Interviewer: The target is acylphosphatase from Hydrogenothermaceae: MQLHIIFAGRVQGVGFRKFVKKVANQMNVRGFVRNLPDGTVEVLAEADEETLKNFFQAIENGPPLASVNGIRYEFLEKEGGFDEFKIEY

The starting design is an antibody Fv: VH: QVQLVQSGAEVKKPGASVKVSCKAFGYTSKHYTIHWVRQAPGQGLEWVGWIRPFFDKTNYAQKFQGRVTMTRDTSISTAYMELSRLRSDDTAVYYCARHIGIYGPLDIWGQGTMVTVSS VL: DIQMTQSPSSVSASVGDRVTIACRASESISSYLNWYQQRPGKAPQLLIYAASTLQSGVPSRFSGSGSGTDFTLTINSLQPEDFATYYCQQSYSNPPTFGGGTKLEIK

Modelled complex:
């Protein structure tokens, strides 16, 4: 199962991607995180449903320097074939 | 076959409440956001709010804040919208609709529930 | 909130005509514009999403175009079942917002 998330607010340049990767590794979540040109952060996470729910709760507020003021997400009933969690540029 | 089936028409007095149900068939409903949209007779579509998957987080149009509550029971694949302190200008057809994609459309709509508020 | 303006509010046309309906957003919505058809007494149905992608089962006489703020829905060779009200809706920003609708009537 996959979880696709877009974070909005003061979310770039605040260590957000490294924070998400750290949590993903701790929880054995696969996928990626990246900055988008519109100032948002995109996360695509792959794991079982319960892991994805807990992962979302762990990252939803971002790292201490972030200010998240909007989150959009959806669940995808597919496997993307990710074998690790990466920061993509 | 994917569909949303809503509860039947309601006739209410001013000041009462109404709770409309929306049951999902043919897909895993707990994974999708459900929107509620209403349409007064002869009028356009007006967004009322949505309820997200998993955490039952909700967002309501400002004009409905304090009068609307959206809930779901995932064990029976059913979403609910309750509107309180009804007034005559709440007379409308109320639709539920499934959101697909982060920036995507409302791809499946319920058949609508007519709510009539009259003295 | 992003305001969606549709024009015209109504149009009279004959079977076989070509009809174009405009939708304008108050600020850029990229291509996240959806079109719905509502036949009399029925629920809305998705026609087009992402400005130009036809929903499965929608006849090829329907087409959508545009990006940014200006969008159009075109119906080629109007059929009797196409007499309905058409709504645009942006899904880029919360809250989602609808255009006021365009009622397509038989001439």
């Amino acid at each position: 199962m996959q979880l696709h998330i877009i974070f909005a607010g003061r979310v770039q340049g605040v260590g957000f991607r490294k924070f998400v990767k750290k949590v993903a590794n701790q929880m054995n979540v696969r996928g990626f995180v990246r900055n988008l040109p519109d100032g948002t952060v995109e996360v695509l996470a792959e794991a079982d449903e319960e892991t994805l729910k807990n992962f979302f709760q762990a990252i939803e507020n971002g790292p201490p320097l972030a200010s998240v003021n909007g989150i959009r997400y959806e669940f995808l009933e597919k496997e993307g074939g990710f074998d690790e969690f990466k920061i993509e540029y | 076959q994917v569909q949303l089936v809503q509860s039947g028409a309601e006739v209410k007095k001013p000041g009462a409440s109404v709770k409309v149900s929306c049951k999902a068939f043919g897909y895993t409903s707990k994974h999708y956001t459900i929107h509620w949209v209403r349409q007064a007779p002869g009028q356009g579509l007006e967004w009322v709010g949505w309820i997200r998957p998993f955490f039952d987080k909700t967002n309501y149009a400002q004009k409905f804040q304090g009068r609307v509550t959206m809930t779901r029971d995932t064990s029976i694949s059913t979403a609910y919208m309750e509107l309180s302190r009804l007034r005559s200008d709440d007379t409308a057809v109320y639709y539920c609709a499934r959101h697909i994609g982060i920036y995507g459309p409302l791809d499946i709509w319920g058949q609508g529930t007519m709510v009539t508020v009259s003295s | 909130d992003i305001q969606m303006t549709q024009s015209p509010s109504s149009v009279s046309a004959s079977v076989g005509d070509r009809v174009t309906i405009a939708c304008r957003a108050s600020e850029s919505i990229s291509s996240y514009l959806n079109w719905y058809q509502q036949r009399p007494g029925k629920a809305p149905q998705l026609l087009i999403y992402a400005a130009s992608t036809l929903q499965s089962g929608v006849p090829s006489r329907f087409s959508g175009s545009g990006s940014g703020t200006d969008f159009t829905l075109t119906i080629n060779s109007l059929q009797p079942e196409d007499f309905a009200t058409y709504y645009c809706q942006q899904s880029y920003s919360n809250p989602p917002t609808f255009g006021g609708g365009t009622k397509l009537e038989i001439k």

How does it sit?

Designer: The structures and binding changes here are all computed, and none is measured. H: and L: mark the antibody's heavy and light chains, target residues have no prefix, and numbering is sequential along each chain.

CDR-H1 meets E49, F75 and E77. CDR-H2 lies against the helix carrying K53, F56 and Q57, and against Y73 on a neighbouring strand. CDR-H3 covers strand residues H4, I6 and R72 to E74, while the backbone of L:S91 hydrogen-bonds to R72. This design is our initial template.

Interviewer: H:F54 rests against E49, K53 and F75. What does H:F54T do?

Designer: Computed binding goes down sharply. The mutant has no reliable pose, but threonine is probably too small to span helix and strand as the ring does.

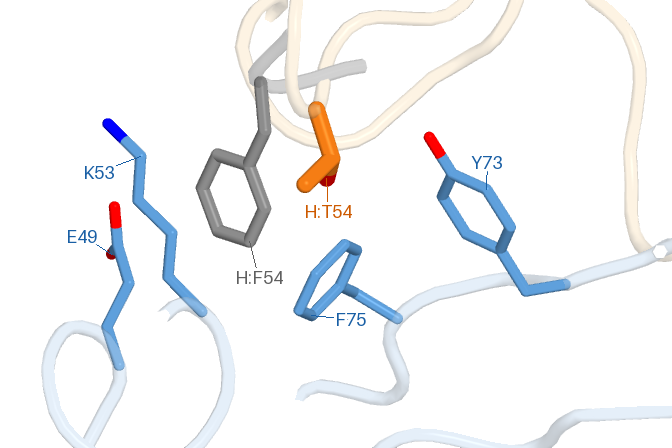
H:F54T overlaid on the template's pose, with the old side chain gray, the new one orange, and target residues E49, K53, Y73 and F75 blue. Dashes in these pictures mark polar contacts in a single prediction; some don't hold up in repeat predictions, and the text doesn't count them.

Interviewer: In CDR-H3, the backbone of H:G101 hydrogen-bonds to E74. What about H:G101H?

Designer: It is predicted to be very damaging, and the antibody's placement becomes uncertain. The loop may need glycine's small size or flexibility here.

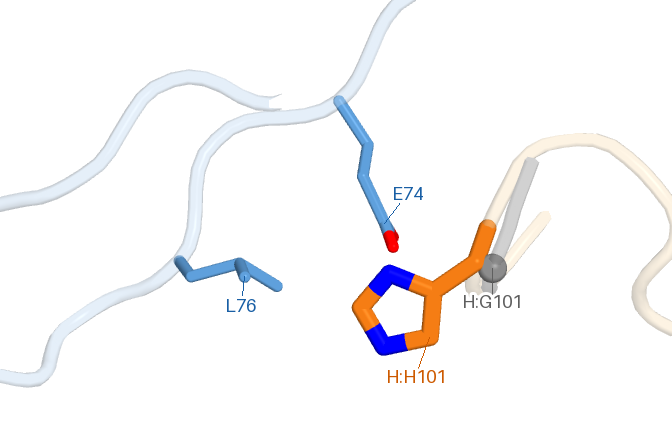
H:G101H overlaid on the template's pose, beside E74 and L76.

Interviewer: H:I102 touches H4, I6, R72, Y73 and E74, with a backbone hydrogen bond to R72. How does H:I102S fare?

Designer: Predicted affinity is far lower, with no dependable pose. Serine may offer too little surface to this patch, and it lacks isoleucine's branch next to the backbone.

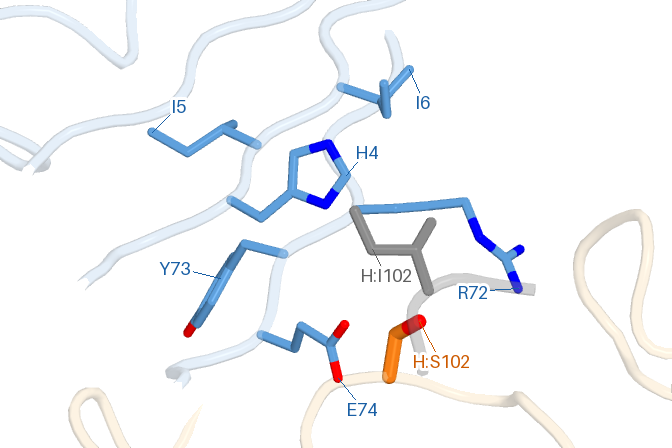
H:I102S overlaid on the template's pose, near H4, I6 and R72 to E74.

Interviewer: And H:I102M, facing the same patch?

Designer: That is also expected to hurt badly, and no clear pose emerges. Methionine is hydrophobic and similar in size but unbranched, so shape seems to matter more than greasiness.

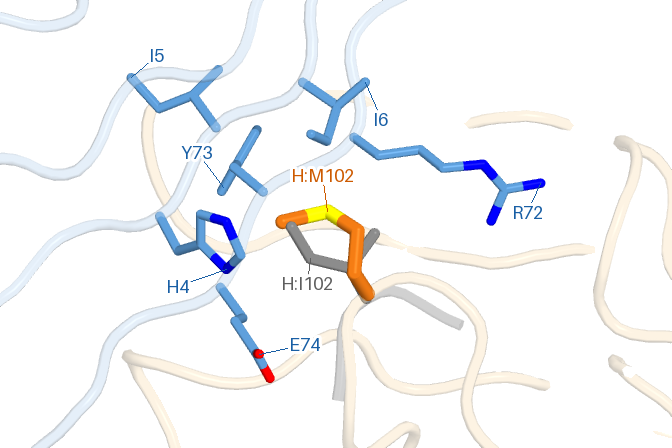
H:I102M with H4, I6 and R72 to E74.

Interviewer: H:F55 lies on the helix at K53, F56 and Q57. What happens with H:F55K?

Designer: Computed binding goes down steeply, leaving the pose unresolved. Losing the aromatic face is a likely cause, perhaps compounded by a positive charge near K53.

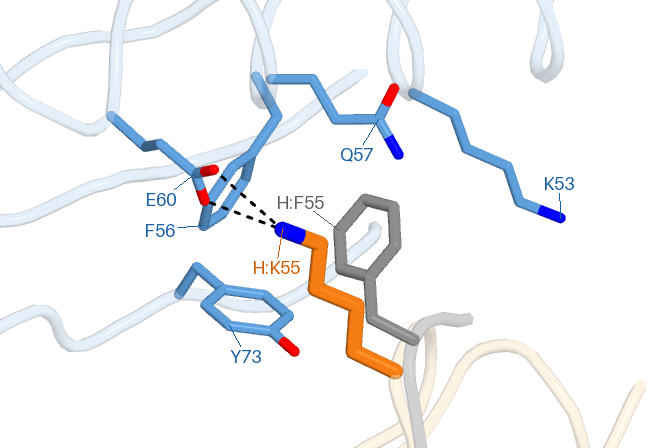
H:F55K among K53, F56, Q57, E60 and Y73.

Interviewer: In CDR-H1, H:H31 contacts M1, F75 and E77 and hydrogen-bonds to E49 and E77. What about H:H31Y?

Designer: It is expected to enhance affinity, and this mutant becomes the template. Tyrosine gives up the hydrogen bond to E77, keeps the other contacts and adds packing against E49. The larger ring probably fills the space more fully.

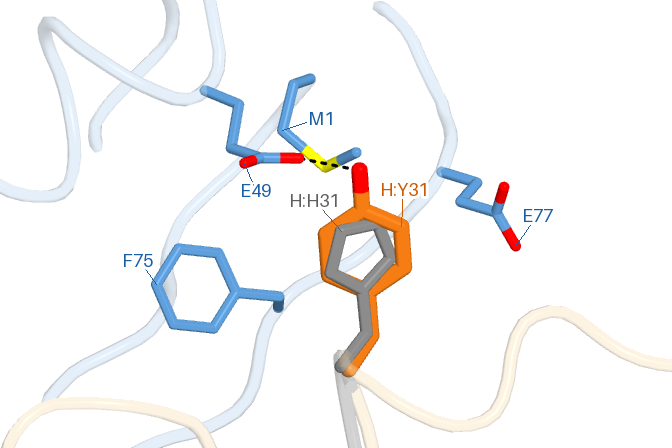
H:H31Y with M1, E49, F75 and E77.

Interviewer: In this template H:G101 only grazes E74. What does H:G101R do?

Designer: Predicted affinity is lower. Arginine merely brushes E74, forming no salt bridge. H:H99 gains a hydrogen bond to E74, but H:I102 loses its backbone bond to R72, suggesting that a side chain here displaces the loop.

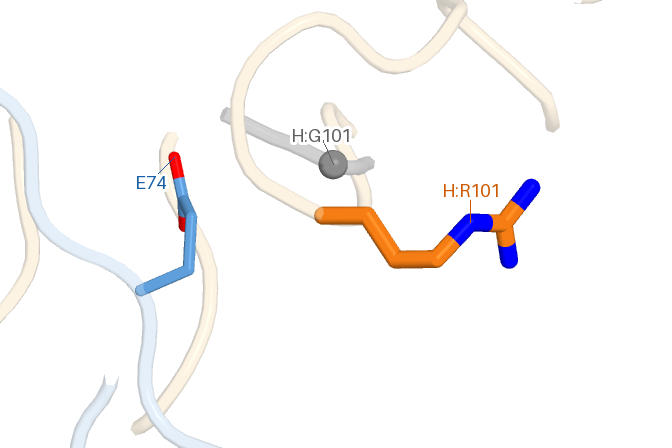
H:G101R beside E74.

Interviewer: Further along CDR-H3, H:Y103 leans on R72. How does H:Y103F compare?

Designer: It is expected to reduce affinity. Phenylalanine still meets R72 and also reaches I6, so the contacts don't explain the cost of removing the hydroxyl.

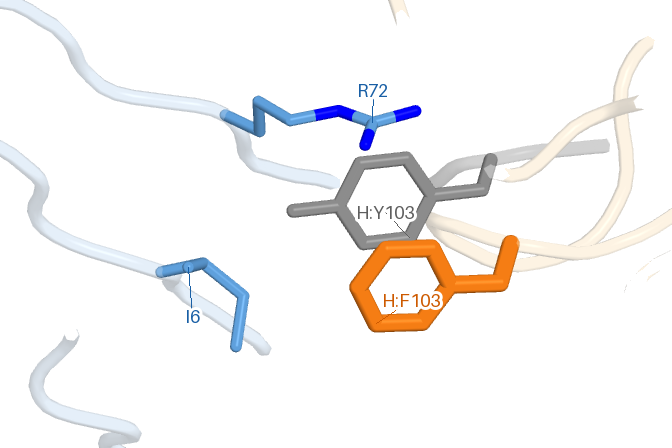
H:Y103F with I6 and R72.

Interviewer: H:F55 now touches Y73 as well as K53, F56 and Q57. What about H:F55I?

Designer: Predicted affinity is much lower. Isoleucine keeps only the contact with F56. Taken with the lysine mutant, this suggests that the site needs a broad, flat ring.

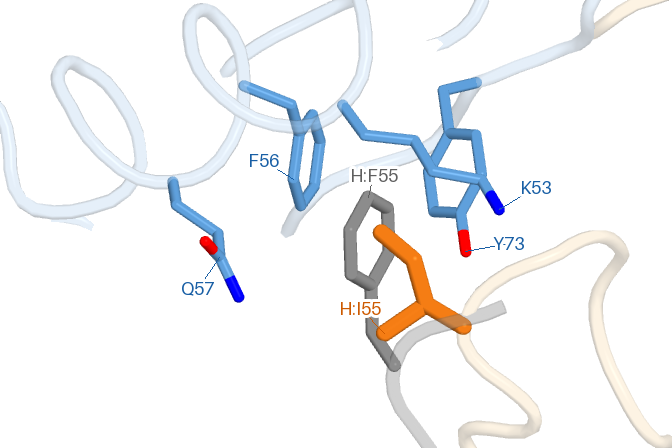
H:F55I with K53, F56, Q57 and Y73.

Interviewer: In CDR-H2, H:R52 lies against Y73 and hydrogen-bonds to the backbone of I71. What follows from H:R52N?

Designer: Computed binding goes down. Asparagine still touches Y73 but loses the bond to I71, probably because it is too short. H:F55 trades Q57 for L3 and F75, and H:I102 gains a backbone hydrogen bond to E74, apparently without making up the loss.

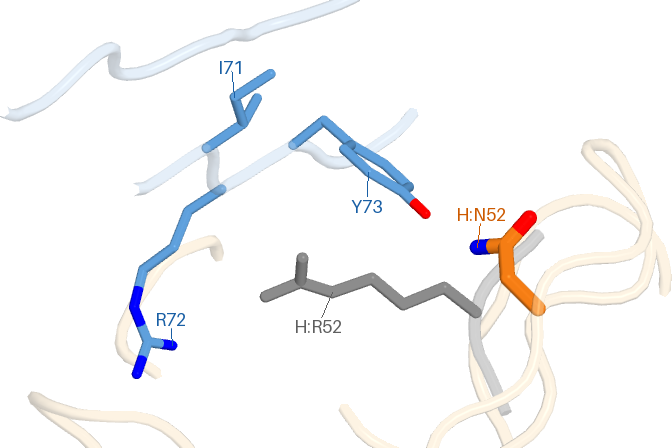
H:R52N beside I71, R72 and Y73.

Interviewer: Back at H:Y103, which rests on R72, what does H:Y103R do?

Designer: The substitution is predicted to be damaging. Arginine contacts I6 and R72 and forms a salt bridge with D38, but its charge sits close to that of R72, and H:I102 loses its backbone bond there. Those costs may outweigh the bridge. Like phenylalanine, it also lacks the tyrosine hydroxyl.

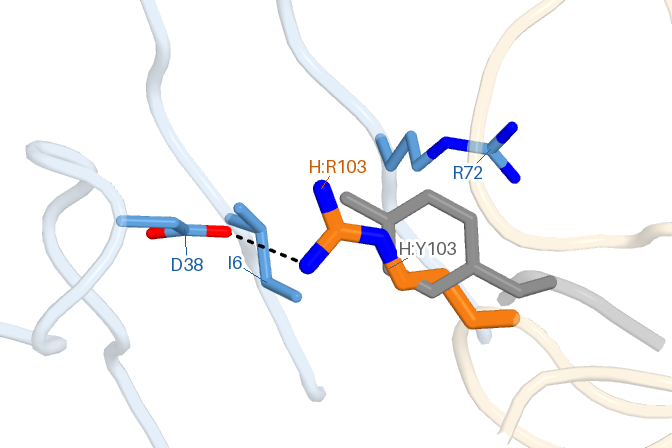
H:Y103R with I6, D38 and R72.

Interviewer: H:K57, in CDR-H2, forms a salt bridge with E60 in the template. And H:K57V?

Designer: It is expected to reduce affinity greatly. Valine makes no lasting contact with the target, presumably because it has neither the reach nor the charge to pair with E60.

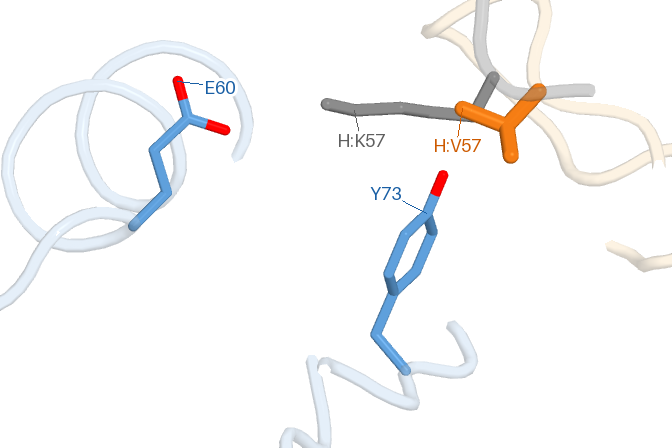
H:K57V with E60 and Y73.

Interviewer: H:I102 still covers H4, I6 and R72 to E74. How does H:I102T fare?

Designer: Predicted affinity is higher, so it joins H:H31Y in the template. Threonine lets go of E74 but keeps the other packing and the backbone bond to R72. Elsewhere, K53 gains a salt bridge with H:D56 and a hydrogen bond to the backbone of H:F54, while H:F55 exchanges Q57 for F75.

Threonine branches at the beta carbon, as isoleucine does and serine and methionine do not. That shape may hold the loop against the strands, while the smaller size may let CDR-H2 settle differently.

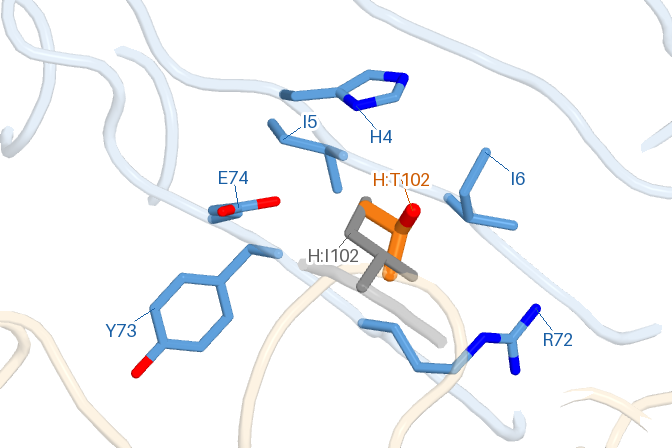
H:I102T with H4, I6 and R72 to E74.

Interviewer: H:G101 now skims R72, Y73 and E74. What about H:G101D?

Designer: Computed binding goes down a long way. Aspartate hardly meets E74. H:F55 regains Q57, but the new bonds to K53 disappear, as does a hydrogen bond from L:Y32 to R72. Histidine, arginine and aspartate are all predicted to hurt, which points to space or backbone geometry more than charge.

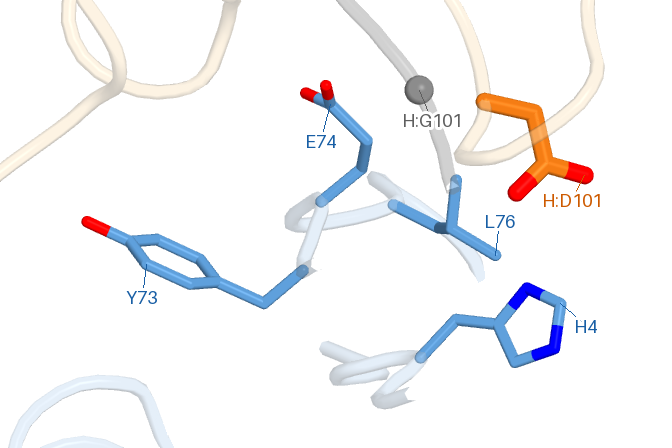
H:G101D near H4, Y73, E74 and L76.

Interviewer: In CDR-H1, H:K30 makes a salt bridge with E49. What happens with H:K30R?

Designer: It is predicted to be highly damaging. There is no trustworthy pose, so contacts can't say why. Since the charge is unchanged, arginine's bulkier tip may fit poorly.

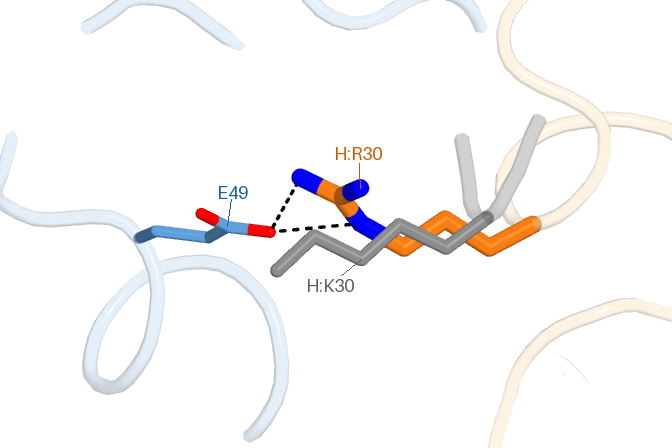
H:K30R beside E49.

Interviewer: H:H99, in CDR-H3, has only a glancing contact with R72. What does H:H99E do?

Designer: Computed binding goes up, and the substitution is kept. Glutamate just brushes I71, R72 and Y73. H:T102 stops packing against R72, and L:Y32 loses its hydrogen bonds to D38 and R72. These contacts don't account for the gain, though a negative charge near R72 might help without forming a salt bridge.

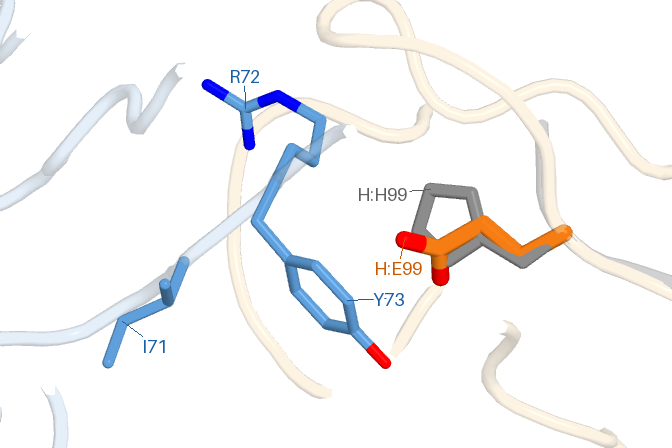
H:H99E with I71, R72 and Y73.

Interviewer: Which design comes out best overall?

Designer: The one carrying H:H31Y, H:I102T and H:H99E. Its predicted affinity is far higher than the starting design's, and its interface is modelled with confidence.

Its sequence is: VH: QVQLVQSGAEVKKPGASVKVSCKAFGYTSKYYTIHWVRQAPGQGLEWVGWIRPFFDKTNYAQKFQGRVTMTRDTSISTAYMELSRLRSDDTAVYYCAREIGTYGPLDIWGQGTMVTVSS VL: DIQMTQSPSSVSASVGDRVTIACRASESISSYLNWYQQRPGKAPQLLIYAASTLQSGVPSRFSGSGSGTDFTLTINSLQPEDFATYYCQQSYSNPPTFGGGTKLEIK

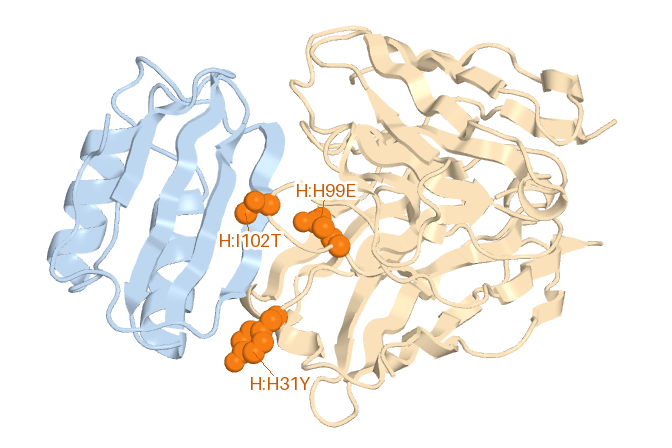
The whole final complex, with the target pale blue, the antibody pale orange, and the side chains from H:H31Y, H:H99E and H:I102T as orange spheres.

Interviewer: So what does this target want from a binder?

Designer: The predictions favor aromatic rings across the helix and adjoining strands: H:Y31 on M1, E49 and F75, H:F54 on E49, K53 and F75, and H:F55 on K53, F56, Y73 and F75. Around them they favor complementary charges, pairing H:K30 with E49, H:D56 with K53 and H:K57 with E60, plus the long H:R52 reaching the backbone of I71.

In CDR-H3 they prefer glutamate at H:99, glycine at H:101, a small beta-branched residue at H:102 and tyrosine at H:103. The light chain adds contacts at A8, D38, T40, N69 and R72, though no substitution probes its preferences.

They argue against replacing the CDR-H2 rings with nonaromatic residues, shortening H:R52 or H:K57, adding a side chain at H:101 or removing the branch at H:102. Even conservative exchanges, such as H:K30R and H:Y103F, are expected to reduce affinity.